# Fitting a nanobody to the sheet face of a bacterial amino acid-binding protein

This site on an amino acid-binding protein from Bacillota poses a mixed chemical problem. Aromatic and methionine side chains lie on its β-strands, with charged and polar groups around them, so a binder must cover a greasy patch while accommodating polar neighbors. All structures and binding changes here are computational predictions, not experimental observations.

Target sequence: MKQLSVFIENREGRLEDVLNLLKEENINIISLSLADTSDYGMLRLIVSDPQKGREALKENGFSATLNDVVAVTLPHKVGALQEILHVLCKESLNVEYMYALCTKTDEAAIVIKPSDPKKAEEVLRAAGVHFFAL

Starting nanobody: QVQLQESGGGLVQPGGSLRLSCTASESDVIIAMMGWYRQISGKERELVARIIIGSGRKDYSDSVKGRFTITRDNTKNTVYLQMNSLKRGDTAVYYCNAVIDEDGQLEDIWGQGTQVTVSS

Computed backbone of the complex, before any changes:
């Protein structure tokens, strides 16, 4: 799964500018997370068309990139996320960050950025972990 | 790994000019922002000037507006700080800074610093 990452300087209206641009391009925002400091931040997005979103943002003066992430569904049981993280830990895969994936279903879903997304996907599939599909 | 190479500091009289340069090493990572900070003795590091790579937008601290100009050479990953009408209060160690996007995470990279001394 591709994440759209956008550099945001800490200035009024910059986040709204990104959101308005994606709306103008008819790109749906499925989930977002803002990781910020006092001076700048990284807006992390799951969107309906990540390639189109990156191109549109770059054409409009934003620094935007695509990153590989995994989206997993969580069973409704105690310790479900801990089990997934344990599987990654056993394979020496670090979790750099994670955030909730907004869904319209009964499924809980999490976006995970592992140190090696391809290896993480392989390891999680082998452990019987279900992936969220858009 | 991105490394920053600074040059151009030195001693200058009040009213004089200096030009600092900073070159980022070639790398696969995206540079989101480059700029200059300074550390005046006994104070914390403060922003002087920065350029947002995507938009080309420039920010200056109020203390240097109209006197300092940041520019970028897009072909060489190099930024320049033209410092005109220098004052004794501009005496500081000047640090180049780059903000890089390393696989969806932002990281600050700092140069070694270059001394600028404004004295008669």
């Amino acid at each position: 799964m591709k994440q759209l990452s956008v550099f945001i300087e800490n200035r009024e209206g910059r986040l709204e500018d990104v959101l308005n641009l994606l709306k103008e391009e008819n790109i749906n925002i499925i989930s977002l997370s803002l990781a910020d400091t006092s001076d700048y931040g990284m807006l992390r997005l799951i969107v309906s068309d990540p390639q189109k979103g990156r191109e549109a943002l770059k054409e409009n003066g934003f620094s935007a990139t695509l990153n590989d992430v995994v989206a997993v569904t969580l069973p409704h049981k105690v310790g479900a996320l801990q089990e997934i993280l344990h599987v990654l830990c056993k394979e020496s895969l670090n979790v750099e960050y994670m955030y909730a994936l907004c869904t319209k279903t009964d499924e809980a879903a999490i976006v995970i950025k592992p140190s090696d997304p391809k290896k993480a996907e392989e390891v999680l599939r082998a452990a019987g972990v279900h992936f969220f599909a858009l | 790994q991105v490394q920053l190479q600074e040059s151009g500091g030195g001693l200058v009289q009040p009213g004089g000019s200096l030009r600092l340069s900073c070159t980022a090493s070639e790398s696969d990572v995206i540079i989101a922002m480059m700029g200059w900070y300074r550390q005046i003795s006994g104070k914390e590091r403060e922003l002087v000037a920065r350029i947002i790579i995507g938009s080309g937008r420039k920010d200056y601290s109020d203390s240097v507006k109209g006197r300092f100009t940041i520019t970028r050479d897009n072909t060489k990953n190099t930024v320049y700080l033209q410092m005109n009408s220098l004052k004794r209060g501009d005496t500081a160690v000047y640090y180049c800074n780059a903000v890089i996007d390393e696989d969806g995470q932002l990281e600050d990279i700092w140069g070694q610093g270059t001394q600028v001394t404004v004295s008669s």

Numbering runs sequentially along each chain, without an antibody scheme. Initially, binder Ala32, Met33, Ile52, Val99 and Leu106 cover the patch formed by target Phe7, Tyr40 and Met42. CDR2 reaches target Glu9 and Gly61, while CDR3 extends toward target Arg44, Asn67 and Lys113. Every substitution is in the binder, and each trial starts from, and is compared with, the template, the best design so far.

## Trial 1

The substitution p.Gly54Phe changes a CDR2 residue that only grazes target Gly61. Predicted stability is essentially unchanged, and the template stays. The ring rests against target Phe62 and Ser63, but binder Ser55 loses its backbone hydrogen bond to target Gly61, so gain and loss may cancel.

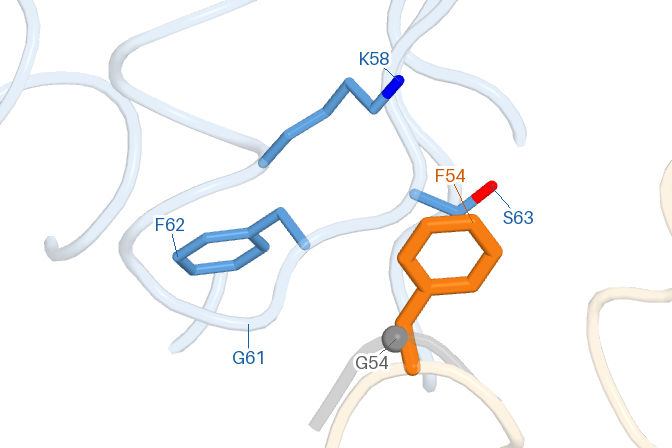
p.Gly54Phe near target Gly61, Phe62 and Ser63, with the old side chain gray, the new one orange and target residues blue. Dashes in these pictures mark polar contacts in a single prediction; the text counts only contacts that most of the models share.

## Trial 2

Ile52 in CDR2 lies against target Phe7 and Glu9, and p.Ile52Val shortens it. The variant is expected to bind about as well and is not kept. Valine reaches the same partners, suggesting that the extra carbon matters little. Elsewhere, binder Arg50 gains a salt bridge to target Asp39, while binder Ser55 loses its packing against target Gly61.

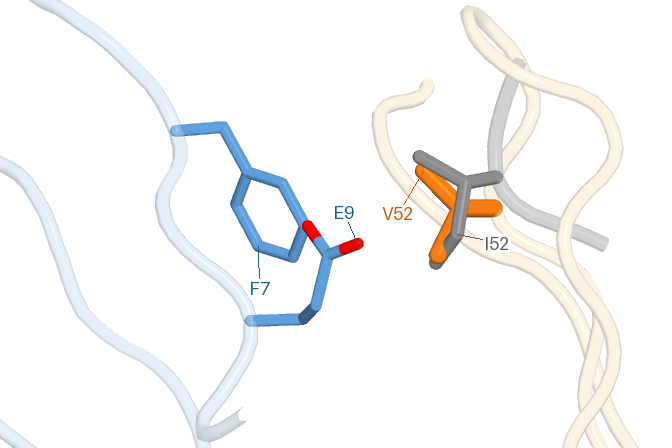
p.Ile52Val beside target Phe7 and Glu9.

## Trial 3

With p.Asp103Trp, CDR3 exchanges a carboxylate that hydrogen-bonds to target Asn67 and pairs with target Lys113, close to the like charge of target Glu96. This is predicted to destabilize the complex and is dropped. No reliable binding pose emerges; the indole may be too bulky for this polar corner.

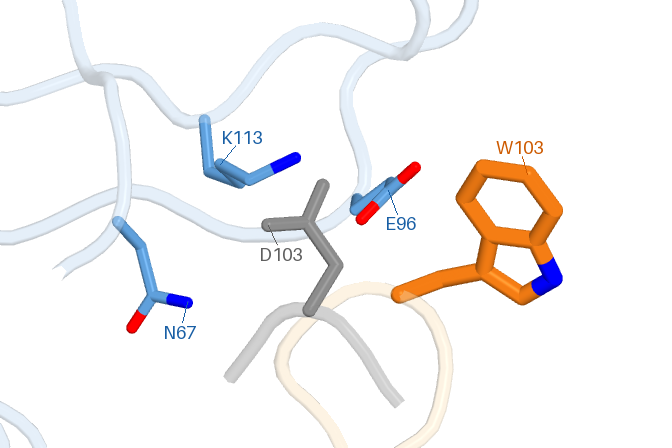
p.Asp103Trp overlaid on the template pose, with target Asn67, Glu96 and Lys113.

## Trial 4

Next comes p.Gly104Ala + p.Leu106Val in CDR3. The Gly104 backbone hydrogen-bonds to target Arg44, and Leu106 nestles among target Phe7, Tyr40, Gly41 and Met42. A weaker binder is expected, so the template stands.

The pose shifts: Ala104 meets target Tyr97, Val106 has no lasting partner, and binder Met33 leaves target Phe7. Valine may be too short for the patch, or the methyl at 104 may displace the loop.

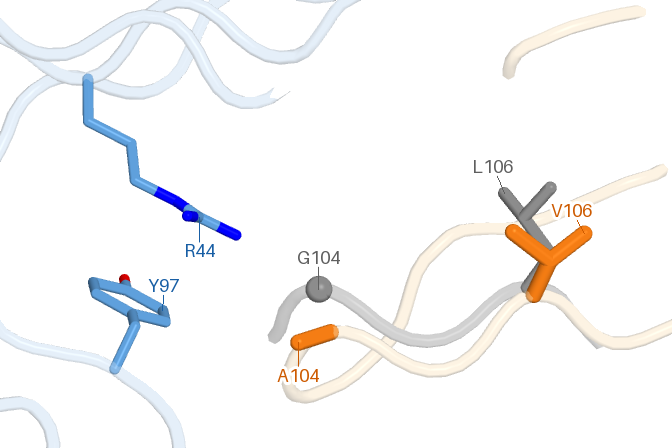
p.Gly104Ala + p.Leu106Val with target Arg44 and Tyr97, the old binder overlaid on the new pose.

## Trial 5

In p.Ile52Arg + p.Arg57Gln + p.Val99Tyr, Ile52 starts against target Phe7 and Glu9, Arg57 salt-bridges target Glu9 near target Arg11, and CDR3's Val99 touches target Tyr40. The combination is predicted to destabilize the complex severely and is discarded. Its placement is uncertain. Charge against an aromatic ring, a removed ion pair and crowding are all plausible causes.

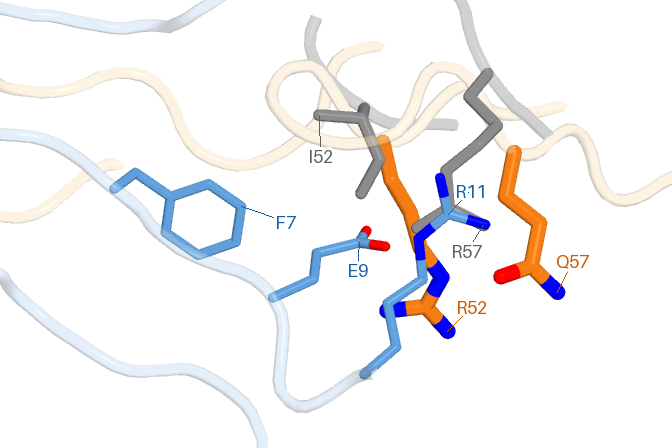
p.Ile52Arg and p.Arg57Gln with target Phe7, Glu9 and Arg11.

## Trial 6

The pair p.Ser55Asn + p.Asp101Asn introduces amides. Ser55 shares a backbone hydrogen bond with target Gly61; CDR3's Asp101 lies on target Met42 and hydrogen-bonds to target Thr65. The variant is expected to be a stronger binder and becomes the template.

Asn101 keeps both contacts, while Asn55 only brushes target Glu9, Arg14 and Gly61. Binder Arg50 gains a salt bridge to target Asp39, and binder Asp103 now bonds to target Asn67 through backbone. A neutral amide may be cheaper to bury beside methionine, but neither substitution is isolated.

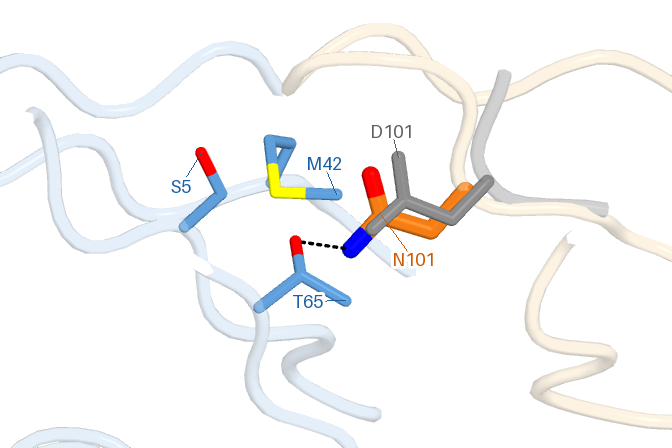
p.Asp101Asn with target Ser5, Met42 and Thr65.

## Trial 7

Here p.Asp103Trp + p.Gly104Val alters adjacent residues whose backbones hydrogen-bond to the target: Asp103 to Asn67 and Tyr97, Gly104 to Arg44. A much weaker binder is expected, and neither change is kept. The model finds no dependable pose. Tryptophan was already unfavorable alone, and branched valine may further strain the turn.

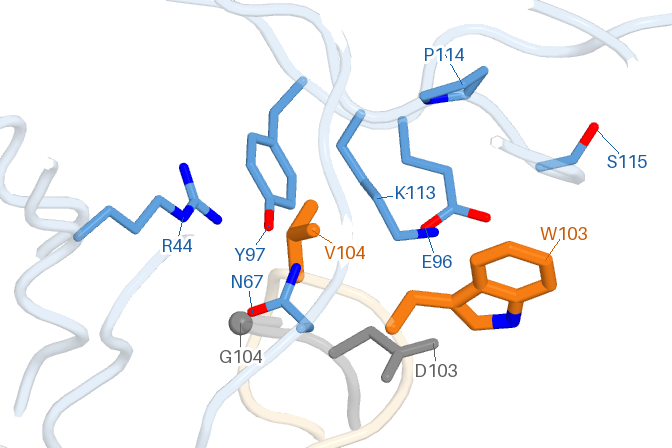
p.Asp103Trp + p.Gly104Val overlaid on the template pose, near target Arg44, Asn67, Tyr97 and Lys113.

## Trial 8

The substitutions p.Gly54Ala + p.Asn101Asp add a methyl where glycine skims target Gly61 and restore the charge beside target Met42 and Thr65. Predicted stability barely moves, leaving the template in place.

Ala54 contacts target Phe62 and Ser63, and Asp101 keeps the amide's partners, but binder Arg50 loses its bridge to target Asp39. Either both changes are nearly neutral or they offset each other.

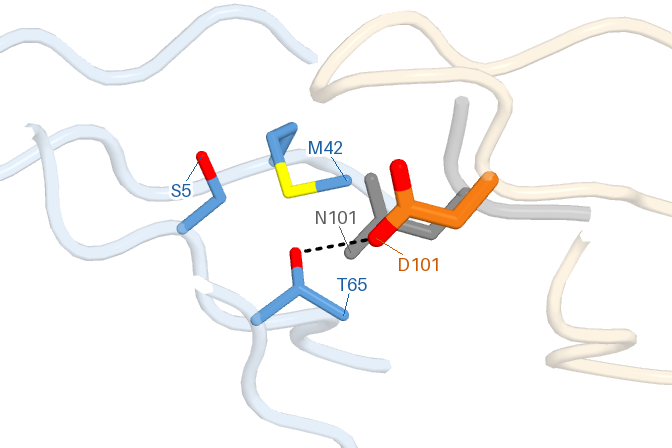
p.Asn101Asp with target Ser5, Met42 and Thr65.

## Trial 9

With p.Gly54Leu + p.Leu106Phe, side chains grow at the light contact with target Gly61 and amid target Phe7, Tyr40, Gly41 and Met42. Strong destabilization of the complex is predicted, and the pair is dropped. No pose is trustworthy. Since position 54 tolerated phenylalanine, overfilling at 106 is the likelier cause.

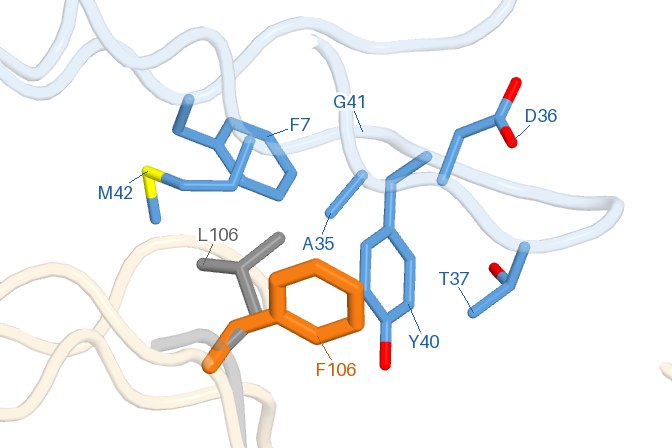
p.Leu106Phe among target Phe7, Tyr40, Gly41 and Met42.

## Trial 10

In CDR1, p.Ile30Val trims a side chain resting on target Thr65. The substitution is predicted to stabilize the complex and enters the template. Valine keeps that contact and gains no other, so the contacts do not explain the improvement.

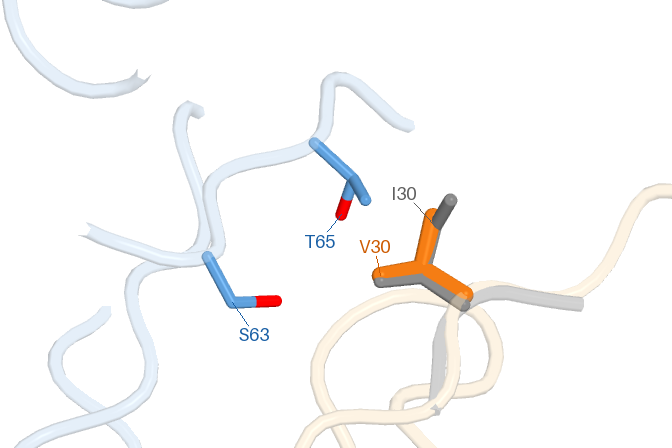
p.Ile30Val beside target Ser63 and Thr65.

## Trial 11

This trial applies p.Arg50Lys + p.Asn55Arg + p.Gly104Tyr. In the current template, CDR2's Arg50 pairs with target Asp39, Asn55 hydrogen-bonds to target Glu9, and the Gly104 backbone bonds to target Arg44. The variant is expected to bind far more weakly and is set aside. It cannot be placed reliably. Tyrosine may crowd the glycine turn, though either CDR2 change could contribute.

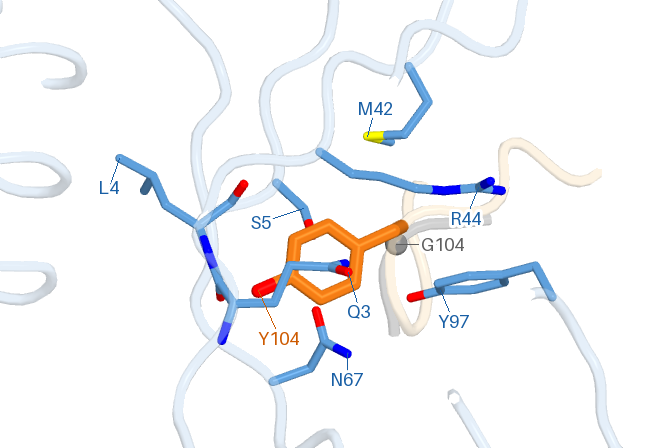
p.Gly104Tyr overlaid on the template pose, near target Met42, Arg44, Asn67 and Tyr97.

## Trial 12

In p.Ile52Leu + p.Asn55Thr + p.Asn101Gly, the outgoing residues touch target Phe7 and Glu9, target Glu9 again, and target Met42 and Thr65, respectively. Together the changes are predicted to destabilize the complex, so the template holds.

Leu52 keeps its partners, but Thr55 lacks the hydrogen bond to target Glu9, and Gly101 loses target Thr65 and scarcely reaches target Met42. Binder Met33 also leaves target Phe7. These losses probably outweigh a regained hydrogen bond between binder Gln105 and target Glu96.

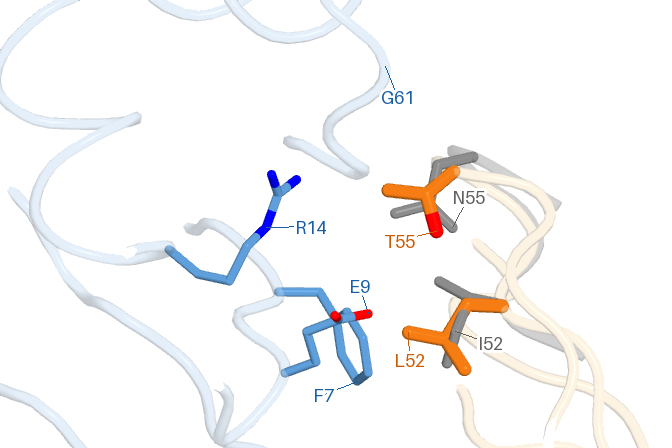
p.Ile52Leu and p.Asn55Thr with target Phe7, Glu9, Arg14 and Gly61.

## Trial 13

Within CDR3, p.Ile100Thr + p.Asn101Asp + p.Gln105Leu changes Ile100, which has no stable target partner; Asn101, on target Met42 and Thr65; and Gln105, loosely near target Met42, Arg44, Glu96 and Tyr97. The expectation is a far weaker binder, and nothing carries forward.

Asp101 retains its contacts, Leu105 leans on target Tyr97, and Thr100 stays off the target. These contacts hardly explain so large a drop; Ile100 might support the loop internally.

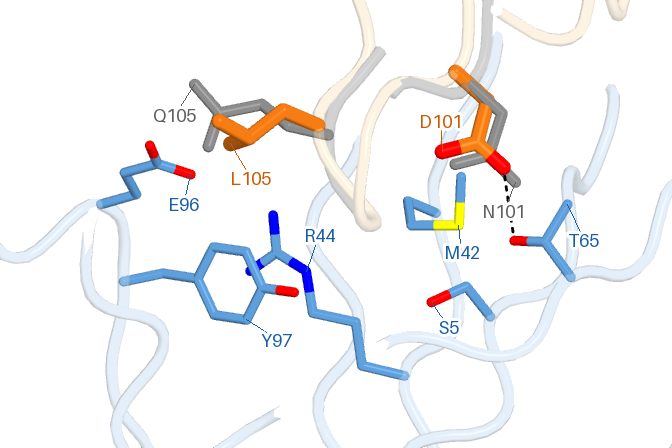
p.Asn101Asp and p.Gln105Leu with target Met42, Thr65, Glu96 and Tyr97.

## Trial 14

The combination p.Arg50Ile + p.Ile52Leu + p.Asp103Tyr replaces the ionic partners of target Asp39 and Lys113 and reshapes the contact with target Phe7 and Glu9. It is predicted to destabilize the complex greatly and is not adopted. No credible pose results. Leu52 kept its contacts earlier, so suspicion falls on the lost arginine or another ring at 103.

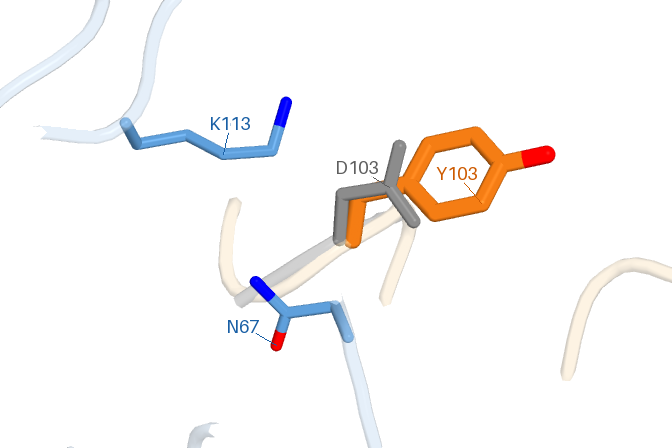
p.Asp103Tyr with target Asn67 and Lys113.

## Trial 15

For p.Gly54Ala + p.Glu102Asp + p.Asp108Glu, the starting contacts are sparse: Gly54 grazes target Gly61, and in CDR3, Glu102 has no lasting partner while Asp108 now barely reaches target Tyr40. A stronger binder is expected, and all three substitutions join the template.

Ala54 sits against target Phe62 and Ser63, Asp102 stays clear, and Glu108 hydrogen-bonds to target Tyr40. Glutamate's extra reach and alanine's packing may both help, but their shares are unresolved.

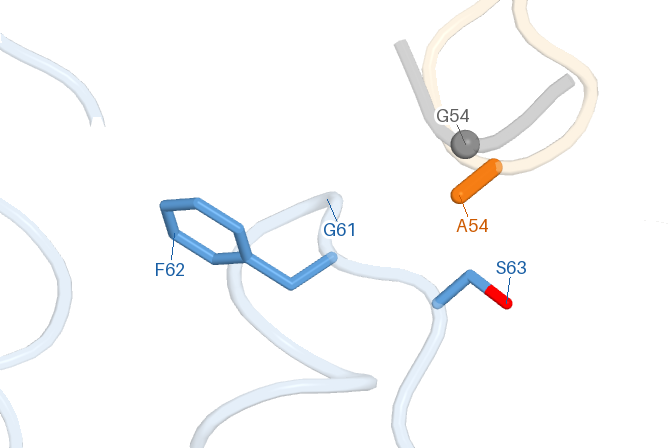
p.Gly54Ala with target Gly61, Phe62 and Ser63.

## Trial 16

In p.Arg50Pro + p.Ile52Lys + p.Leu106Trp, Arg50 starts paired with target Asp39, while Ile52 and Leu106 both touch target Phe7, the leucine also meeting target Tyr40, Gly41 and Met42. The complex is predicted to be far less stable, so the template is retained. The pose is unresolved. Proline may distort the binder's strand, lysine brings charge to the patch, and tryptophan probably overfills it.

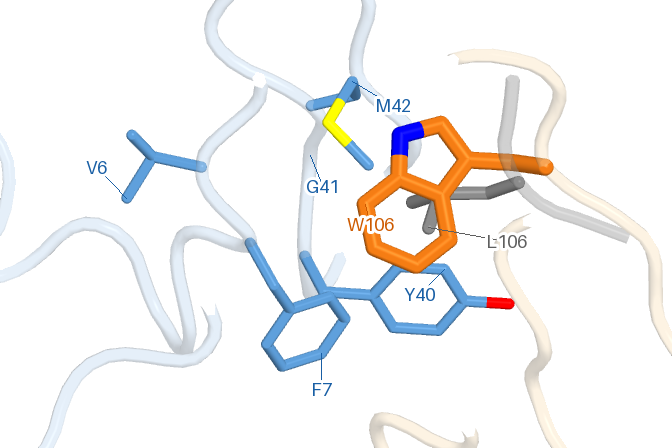
p.Leu106Trp overlaid on the template pose, among target Phe7, Tyr40, Gly41 and Met42.

## Trial 17

The substitution p.Asp103Gly removes the side chain that salt-bridges target Lys113 and lies against target Asn67. Binding is expected to stay about the same, and the template is unchanged. Gly103 preserves the backbone hydrogen bonds to target Asn67 and Tyr97. The salt bridge thus seems dispensable, pointing to bulk as the trouble with aromatics here.

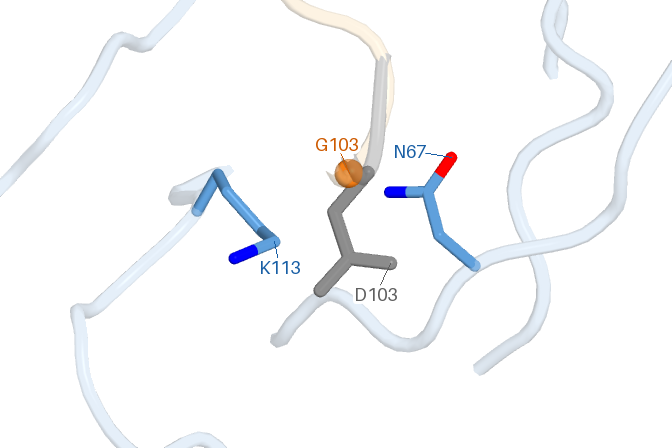
p.Asp103Gly with target Asn67 and Lys113.

## What this target wants

The best design comes from trial 15 and carries p.Ile30Val + p.Gly54Ala + p.Ser55Asn + p.Asp101Asn + p.Glu102Asp + p.Asp108Glu. It has a confidently modelled interface and is expected to be a much stronger binder than the start.

Final nanobody: QVQLQESGGGLVQPGGSLRLSCTASESDVVIAMMGWYRQISGKERELVARIIIANGRKDYSDSVKGRFTITRDNTKNTVYLQMNSLKRGDTAVYYCNAVINDDGQLEEIWGQGTQVTVSS

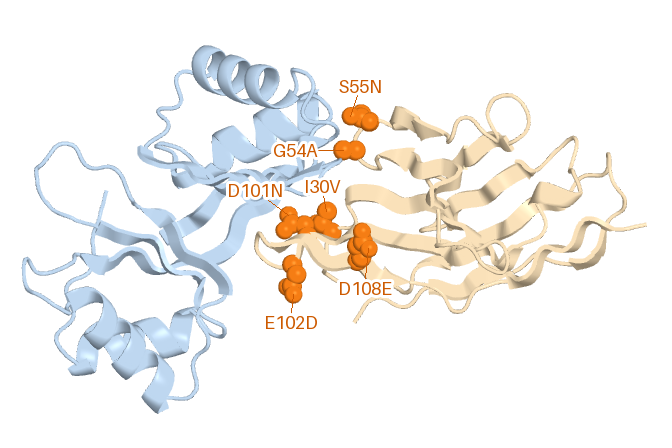
The final complex, with the target pale blue, the binder pale orange and side chains differing from the start as orange spheres.

The predictions favor modest nonpolar side chains over target Phe7, Tyr40 and Met42: binder Ala32, Met33, Val99, Leu106, and isoleucine or valine at 52. At the edges, binder Val30 suits target Thr65, and Ala54 fits against target Phe62 and Ser63.

Around this core, the favored design pairs binder Arg50 with target Asp39, Asn55 and Arg57 with target Glu9, Asn101 with target Thr65, and Glu108 with target Tyr40. The CDR3 turn bonds through its backbone to target Arg44, Asn67 and Tyr97, with aspartate or glycine at 103 and glycine at 104.

The predictions argue against aromatics at binder position 103 and, on evidence from combined substitutions only, against any side chain at 104, a smaller or larger residue at 106, and positive charge at 52.